Designing a minibinder for D-aminoacyl-tRNA deacylase

The target is D-aminoacyl-tRNA deacylase from Streptococcus gordonii.

Target sequence: MKIVIQRVKQAQVSIENQIHNKISSGLLLLVGVGPDDGPDDLDYAVRKIVHMRIFSDQEGKMNLSVKDIEGEILSISQFTLHADTKKGNRPAFVKAAPPELASRLYDEFNQLLAQEVPTKMGIFGADMQVELINDGPVTIILDTKNRREEV

Starting binder: MKLYMDEDGNVIADFNPNSPEELRKFIIEALDMIINDPLISEEMKERARELKEKIREANLGKMSNKEIEYMLMFATLLVEYMKIKEKAAQ

Predicted structure:
């Protein structure tokens, strides 16, 4: 499971030129679900995202999580573009889960996030437009298959 | 741009984008690092070149489904690159 995490002052997703969801300060997530992802990947990603200290405290040091600032999450995922267009194989470049599995895992991921932080999302399979105002210099790429857990 | 792996194995791309244009510039710079690295296979360099051309014309401040896909493709490449670089440093 790969997630592009962007710290934002605000972000929104529009569908058919109407705002579907909007957040203020918090995180924009671009979520990629792989064919080998399962519950352990979701639990790891949620724990990292909600606890990662990437927001500045009163002294300007990154000591605060999205929970600490009472921020919001906008979760965006898109997996069906290749299935719609065709033949479409970029074998080594995009290893996407089948659409049904991807949709189910994405929904579970968002439900787990929402237990911790106010979480809003796009619509899986819709033509979306995502707008954001970045909040300084932080873009993080989380890969659950690259996790280093202590034994 | 600061590009590193944290203690948990996450790839940190610590750059200061104040605008979509600054974000585009930093992504292109990271892709150029891949393209110019002699440790990287021609197959992976070609993937990086293809994505670089797509990112040059992308609207990263108002992302359609296409730009969302490009960002996930960038994430995939960057993680692969950082794994290779970490292994080579051992």
């Amino acid at each position: 499971m790969k997630i592009v995490i962007q710290r934002v002052k605000q972000a929104q997703v529009s569908i058919e030129n109407q705002i579907h969801n909007k957040i203020s300060s918090g995180l924009l997530l671009l979520v990629g679900v792989g064919p080998d992802d399962g519950p352990d990947d979701l639990d790891y990603a949620v724990r990292k995202i909600v606890h990662m200290r990437i927001f500045s405290d009163q002294e300007g040091k990154m000591n605060l999580s999205v929970k600490d600032i009472e921020g919001e999450i906008l979760s965006i995922s898109q997996f069906t573009l290749h299935a719609d267009t065709k033949k479409g194989n970029r074998p080594a470049f995009v290893k996407a889960a089948p659409p049904e599995l991807a949709s189910r895992l994405y929904d579970e991921f968002n439900q787990l996030l929402a237990q911790e932080v106010p979480t809003k999302m796009g619509i899986f399979g819709a033509d979306m437009q995502v707008e954001l105002i970045n909040d300084g210099p932080v873009t993080i790429i989380l890969d659950t298959k690259n996790r280093r857990e202590e034994v | 741009m600061k590009l590193y792996m944290d203690e948990d194995g996450n790839v940190i791309a610590d750059f200061n984008p104040n605008s979509p244009e600054e974000l585009r510039k930093f992504i292109i710079e990271a892709l150029d690092m891949i393209i110019n690295d002699p440790l990287i296979s021609e197959e992976m360099k070609e993937r990086a070149r293809e994505l670089k051309e797509k990112i040059r014309e992308a609207n990263l401040g108002k992302m359609s489904n296409k730009e969302i896909e490009y960002m996930l493709m960038f994430a995939t490449l960057l993680v692969e690159y950082m794994k290779i670089k970490e292994k080579a440093a051992q």

All structures and binding effects here are computed, with each outcome reflecting how a predicted interface is rated rather than any measurement.

What do M63S, M73A and E86M do to the starting binder, our first template? Its loop residue M63 lies against the target's L30 and V130, while helix residues M73 and E86 meet the target's F93 and R148, the latter in a salt bridge. The variant scores below the template and is set aside. S63 keeps a backbone hydrogen bond to V130 but loses the side-chain packing, A73 still reaches F93, and the salt bridge is gone. Giving up methionine's nonpolar bulk at 63 may be part of the cost.

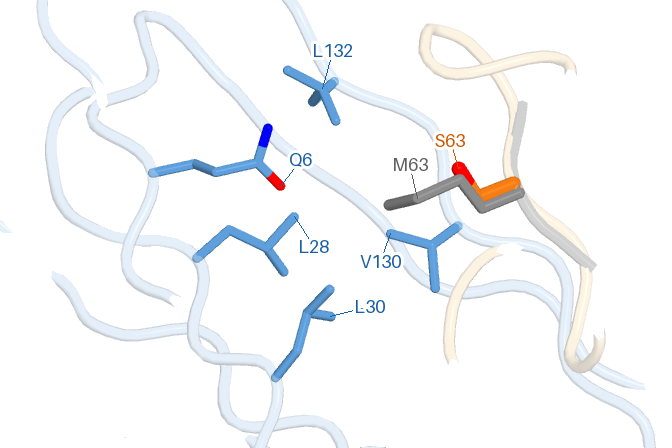
M63S near the target's L30 and V130, with the old side chain gray, the new one orange and target residues blue. Here and below, any dashes link polar atoms that lie close in one sampled model; the text counts only contacts that most of the models share.

How about L51I, A75L and L78Y? All are helical, with L51 touching the target's F93, and A75 and L78 its I141. Predicted affinity is far lower. L75 reaches the target's V4 as well as I141, but I51 and Y78 have no stable contacts, and the binder shifts position. The space around I141 may not accommodate both larger side chains.

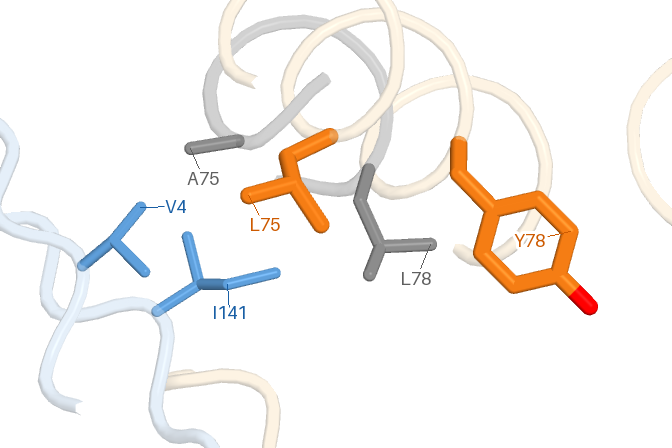
A75L and L78Y with the target's V4 and I141.

Where do A13N, L60R and K62I lead? The binder's A13 pairs its strand backbone with the target's T139, while in a loop L60 grazes the target's L132 and K62 rests on Q129 and E131. The combination is predicted to be harmful. I62 keeps its neighbors, R60 finds none, and N13 loses the backbone bond, which suggests that weakened strand pairing contributes.

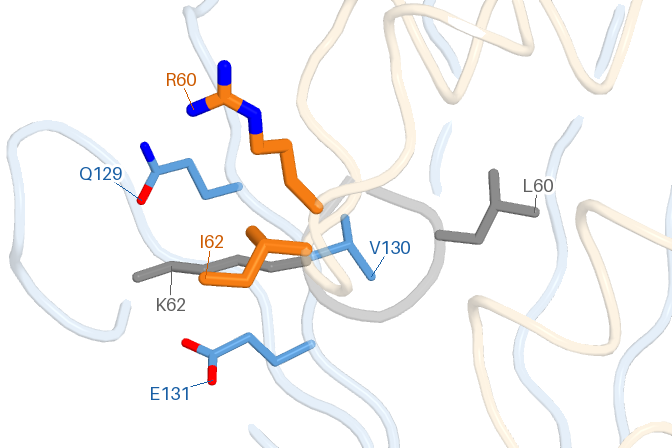
K62I and L60R beside the target's Q129, V130 and E131.

What happens with N10Q, I12L and T76K? On the binder's strand, N10 only brushes the target and I12 contacts its I140; helical T76 meets the target's K2. These changes are expected to reduce affinity. Q10 gains hydrogen bonds to the target's Y44 and D143 backbone, and the other two keep their partners. However, K76 puts a positive charge beside K2, a plausible penalty, and several contacts with the target's F93 disappear.

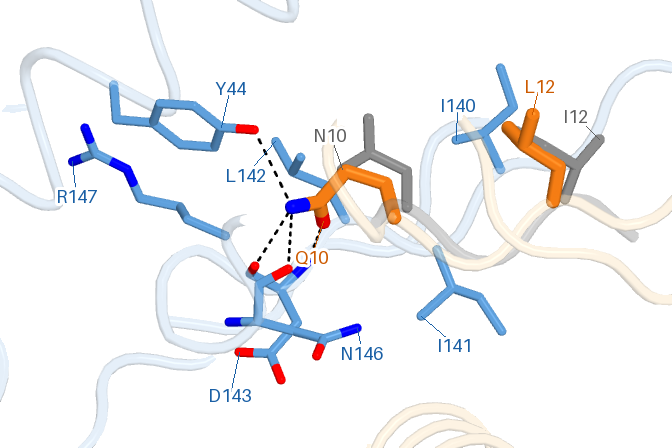
N10Q and I12L near the target's Y44, I140, L142 and D143.

What of I12V, E57K and M73Q? The binder's I12 and M73 touch the target's I140 and F93, while helical E57 has no regular partner. This variant scores above the template and replaces it, carrying all three changes forward. V12 still meets I140, and neither K57 nor Q73 holds a contact. The binder's N10, N16 and V79 gain packing against the target's I140, G136 and I141. Other packing is lost, so a better-seated strand is only a tentative explanation.

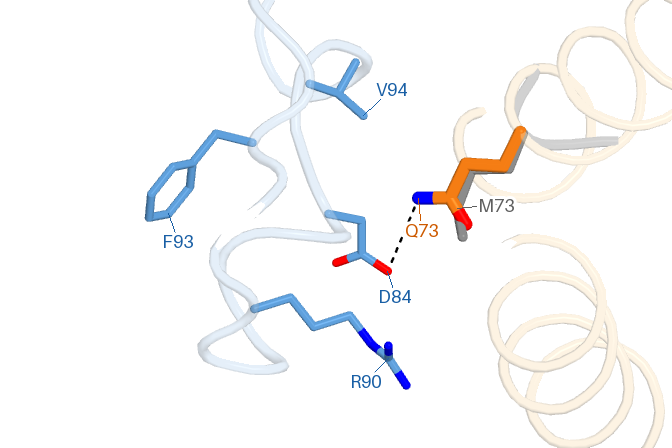
M73Q with the target's D84, R90, F93 and V94.

How do E46N, E50T and K54Y fare? They share a binder helix, and of the original residues only E50 has a steady partner, forming a salt bridge with the target's R90. The set is predicted to be harmless but no improvement, so the template stays. None of the new side chains engages the target, suggesting that this salt bridge is dispensable.

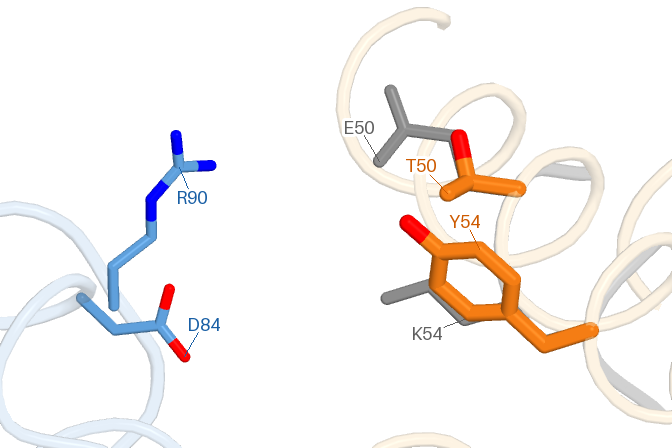
E50T and K54Y near the target's D84 and R90.

What follows from F15Y, P17N and E86N? In the loop after the binder's strand, F15 bonds to the backbone of the target's P137 and P17 leans on N134; farther off, E86 pairs with the target's R148. Predicted affinity is higher, and this becomes the template. Y15 keeps the backbone bond and adds a hydrogen bond and packing with the target's T139. N17 hydrogen-bonds to the target's Q6, N134 and T139, while N86 gives up the salt bridge. A hydroxyl and an amide probably suit this polar patch better than phenylalanine and proline, though no change is tested alone.

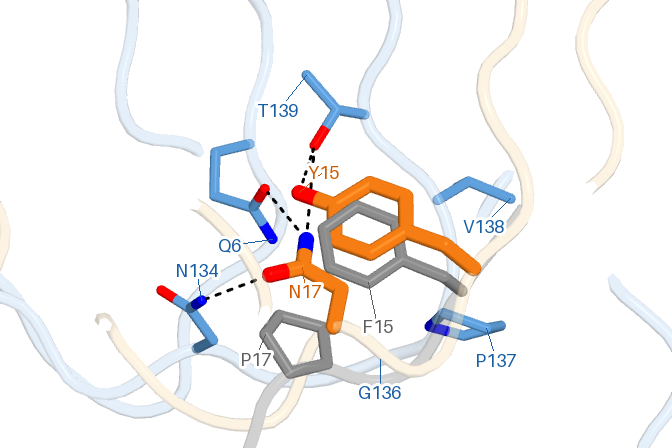
P17N and F15Y by the target's Q6, N134, P137 and T139.

What is the effect of E7I, N17A and K62M? The binder's loop residue E7 has no steady contact, N17 makes the bonds just described, and K62 lies along the target's Q129 and E131. The variant scores far below the template. I7 remains unengaged and M62 keeps the same neighbors, but A17 has no side-chain amide to bond with, the likeliest source of the drop.

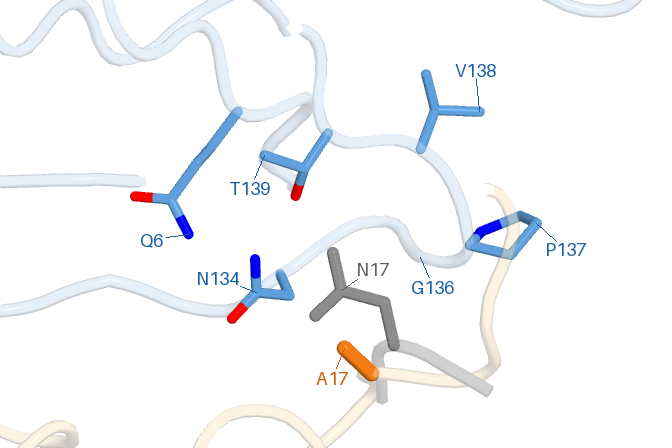
N17A with the target's Q6, N134 and T139.

And A13G, K62Y and S64K? The binder's A13 pairs with the target's T139, K62 contacts Q129 and E131, and loop residue S64 skims M128. Together they are expected to reduce affinity. G13 retains the pairing, Y62 adds a hydrogen bond to Q129, and K64 stays peripheral. The binder's N17, however, loses its bonds to the target's Q6 and T139, perhaps because glycine loosens the strand leading to it.

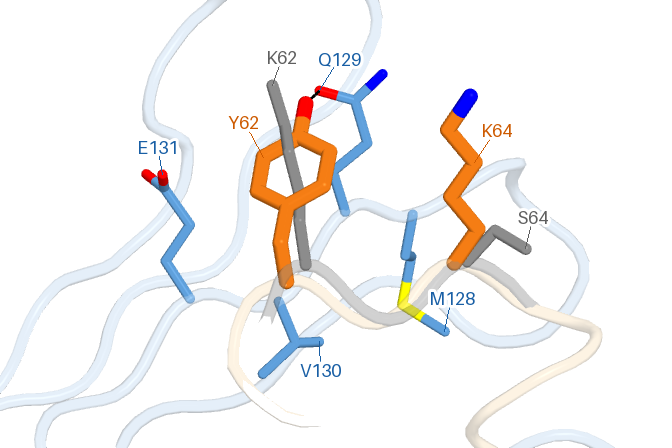
K62Y and S64K along the target's M128 to E131.

What comes of G9S, N17I and K83F? The binder's strand residue G9 is just within reach of the target's N146, helical K83 hydrogen-bonds to it, and N17 bonds to the polar patch. Predicted affinity falls sharply. S9 now touches N146, but F83 cannot bond to it. I17 meets the target's N134 and the G136 backbone, yet loses the side-chain hydrogen bonds, and the binder's Y15 lets go of the target's T139. As with alanine, a nonpolar residue at 17 seems poorly matched.

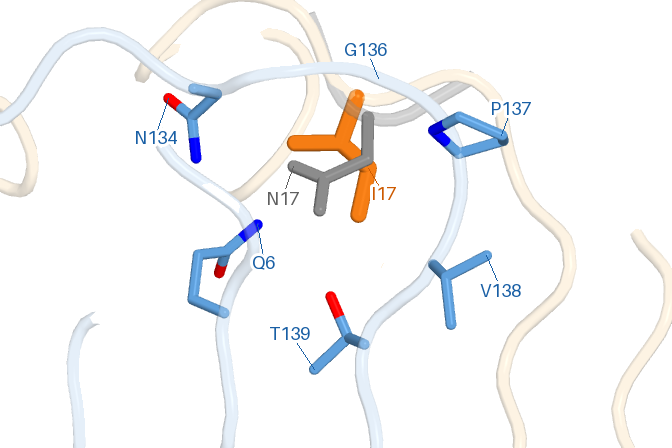
N17I among the target's Q6, N134, G136 and T139.

How does the binder take N10S, Y15N and E69D? N10 sits against the target's I140 and L142, Y15 against T139, and helical E69 hydrogen-bonds to the target's T80, close to the like-charged D84. The result scores below the template. S10 and D69 make only glancing contact, and N15 keeps just its backbone bond. All three side chains are shorter and probably fall short of their partners.

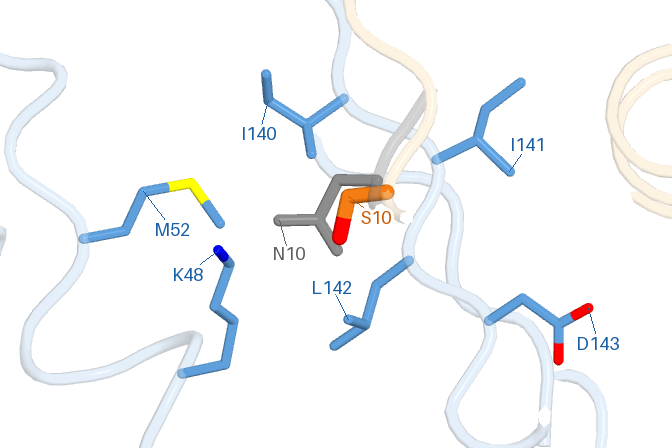
N10S near the target's K48, I140 and L142.

What about the helix changes K54R, L78M and V79A? The binder's K54 grazes the target's D84, L78 touches I141, and V79 spans K2, I141 and D143. They are predicted to be harmful. R54 has no partner and M78 keeps I141, while A79 retains only K2. Less cover for the hydrophobic I141 is a likely cost.

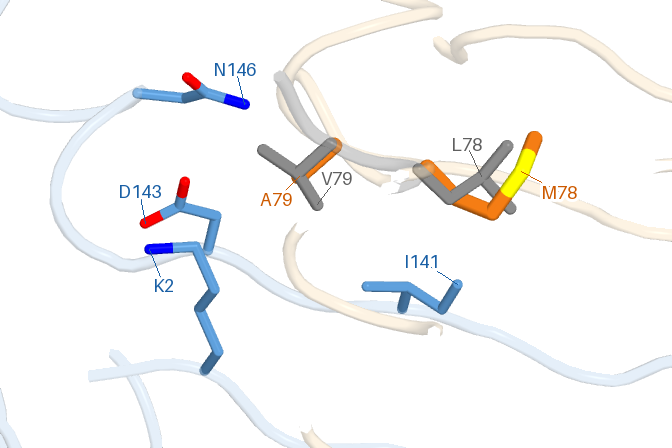
V79A and L78M by the target's K2, I141 and D143.

Where do A13L, E69Y and K83S leave things? The original residues hydrogen-bond to the target's T139 backbone, T80 and N146, respectively. Affinity is expected to be much lower. L13 keeps the pairing and adds packing on T139, but Y69 and S83 lose their contacts and the binder settles into a different pose. Losing these polar anchors may unseat the helix, although added bulk at 13 could also matter.

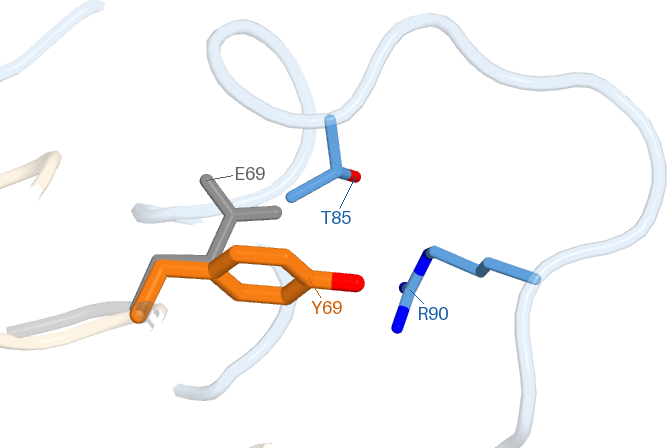
E69Y near the target's T85 and R90, with the old binder laid onto the new pose.

What do N65H, I68T and E69R bring to that helix? N65 hydrogen-bonds to the target's Q78 and the backbones of A126 and M128, I68 nestles against I76 and Q78, and E69 bonds to T80. This variant scores well below the template. H65 keeps backbone-mediated bonds to Q78 and A126 but loses the one to M128, T68 trades packing for a bond to Q78, and R69 loses T80. Arginine forms no salt bridge with the target's D84, so the charge reversal apparently offers little compensation.

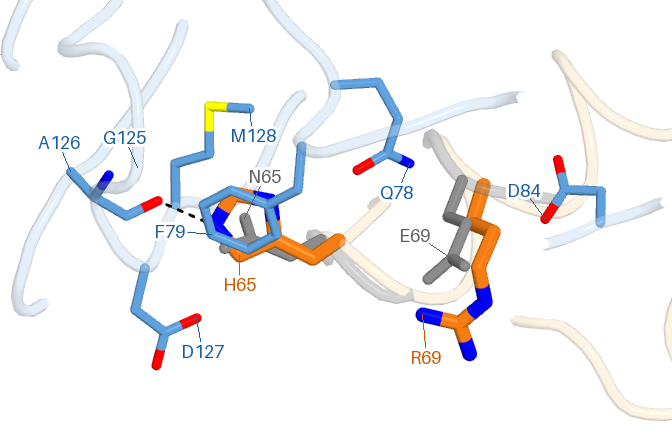
N65H and E69R around the target's Q78, D84, A126 and M128.

How do V12T, Y15L and I68Y compare? The binder's V12 now only brushes the target's V138 and T139, Y15 bonds to T139 and P137, and I68 touches I76 and Q78. Predicted affinity is much lower. T12 stays marginal and L15 loses T139. Y68 gains packing on the target's L30 and S77 and bonds to the V31 and Q78 backbones, but the binder's N17 loses the target's Q6. The disrupted loop may outweigh those gains.

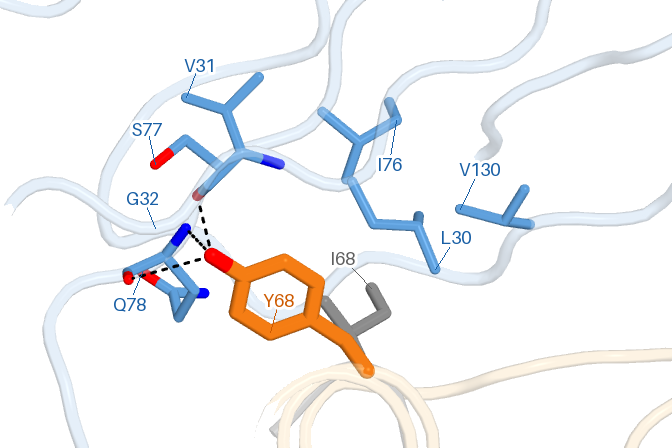
I68Y among the target's L30, V31, I76, S77 and Q78.

The best design overall carries I12V, F15Y, P17N, E57K, M73Q and E86N. It scores far above the starting binder, and its interface is predicted with confidence.

Final binder: MKLYMDEDGNVVADYNNNSPEELRKFIIEALDMIINDPLISEEMKERARELKEKIRKANLGKMSNKEIEYMLQFATLLVEYMKIKNKAAQ

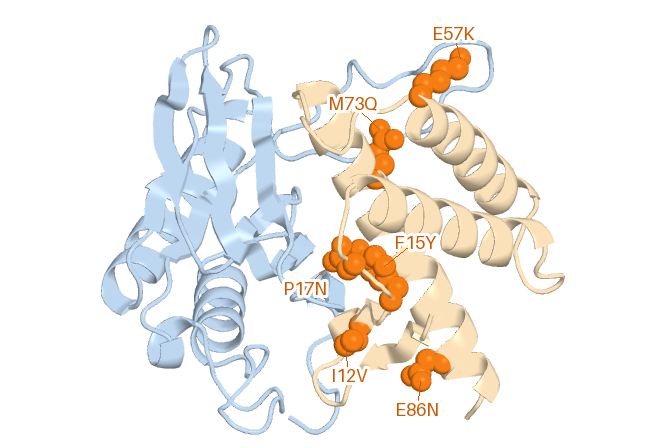
The final complex, with the target pale blue, the binder pale orange and side chains that differ from the start as orange spheres.

The predictions favor a binder whose V11, A13 and Y15 pair backbone to backbone with the target's I141, T139 and P137, with alanine kept at 13. Tyrosine at 15 and asparagine at 17 suit the target's polar Q6, N134 and T139. Along the binder's helix, hydrophobic I68, M71 and L72 cover the target around L30 and I76, while A75, L78 and V79 fit against I141. M63 rests on the target's V130, and N65, E69 and K83 supply hydrogen bonds to its Q78, T80 and N146.

Because changes always come in groups, the cautions are inferences: avoid nonpolar residues at binder position 17, extra bulk at 75 and 78 together, shorter side chains at 63 or 79, and positive charge beside the target's K2. Salt bridges to the target's R90 and R148 appear optional.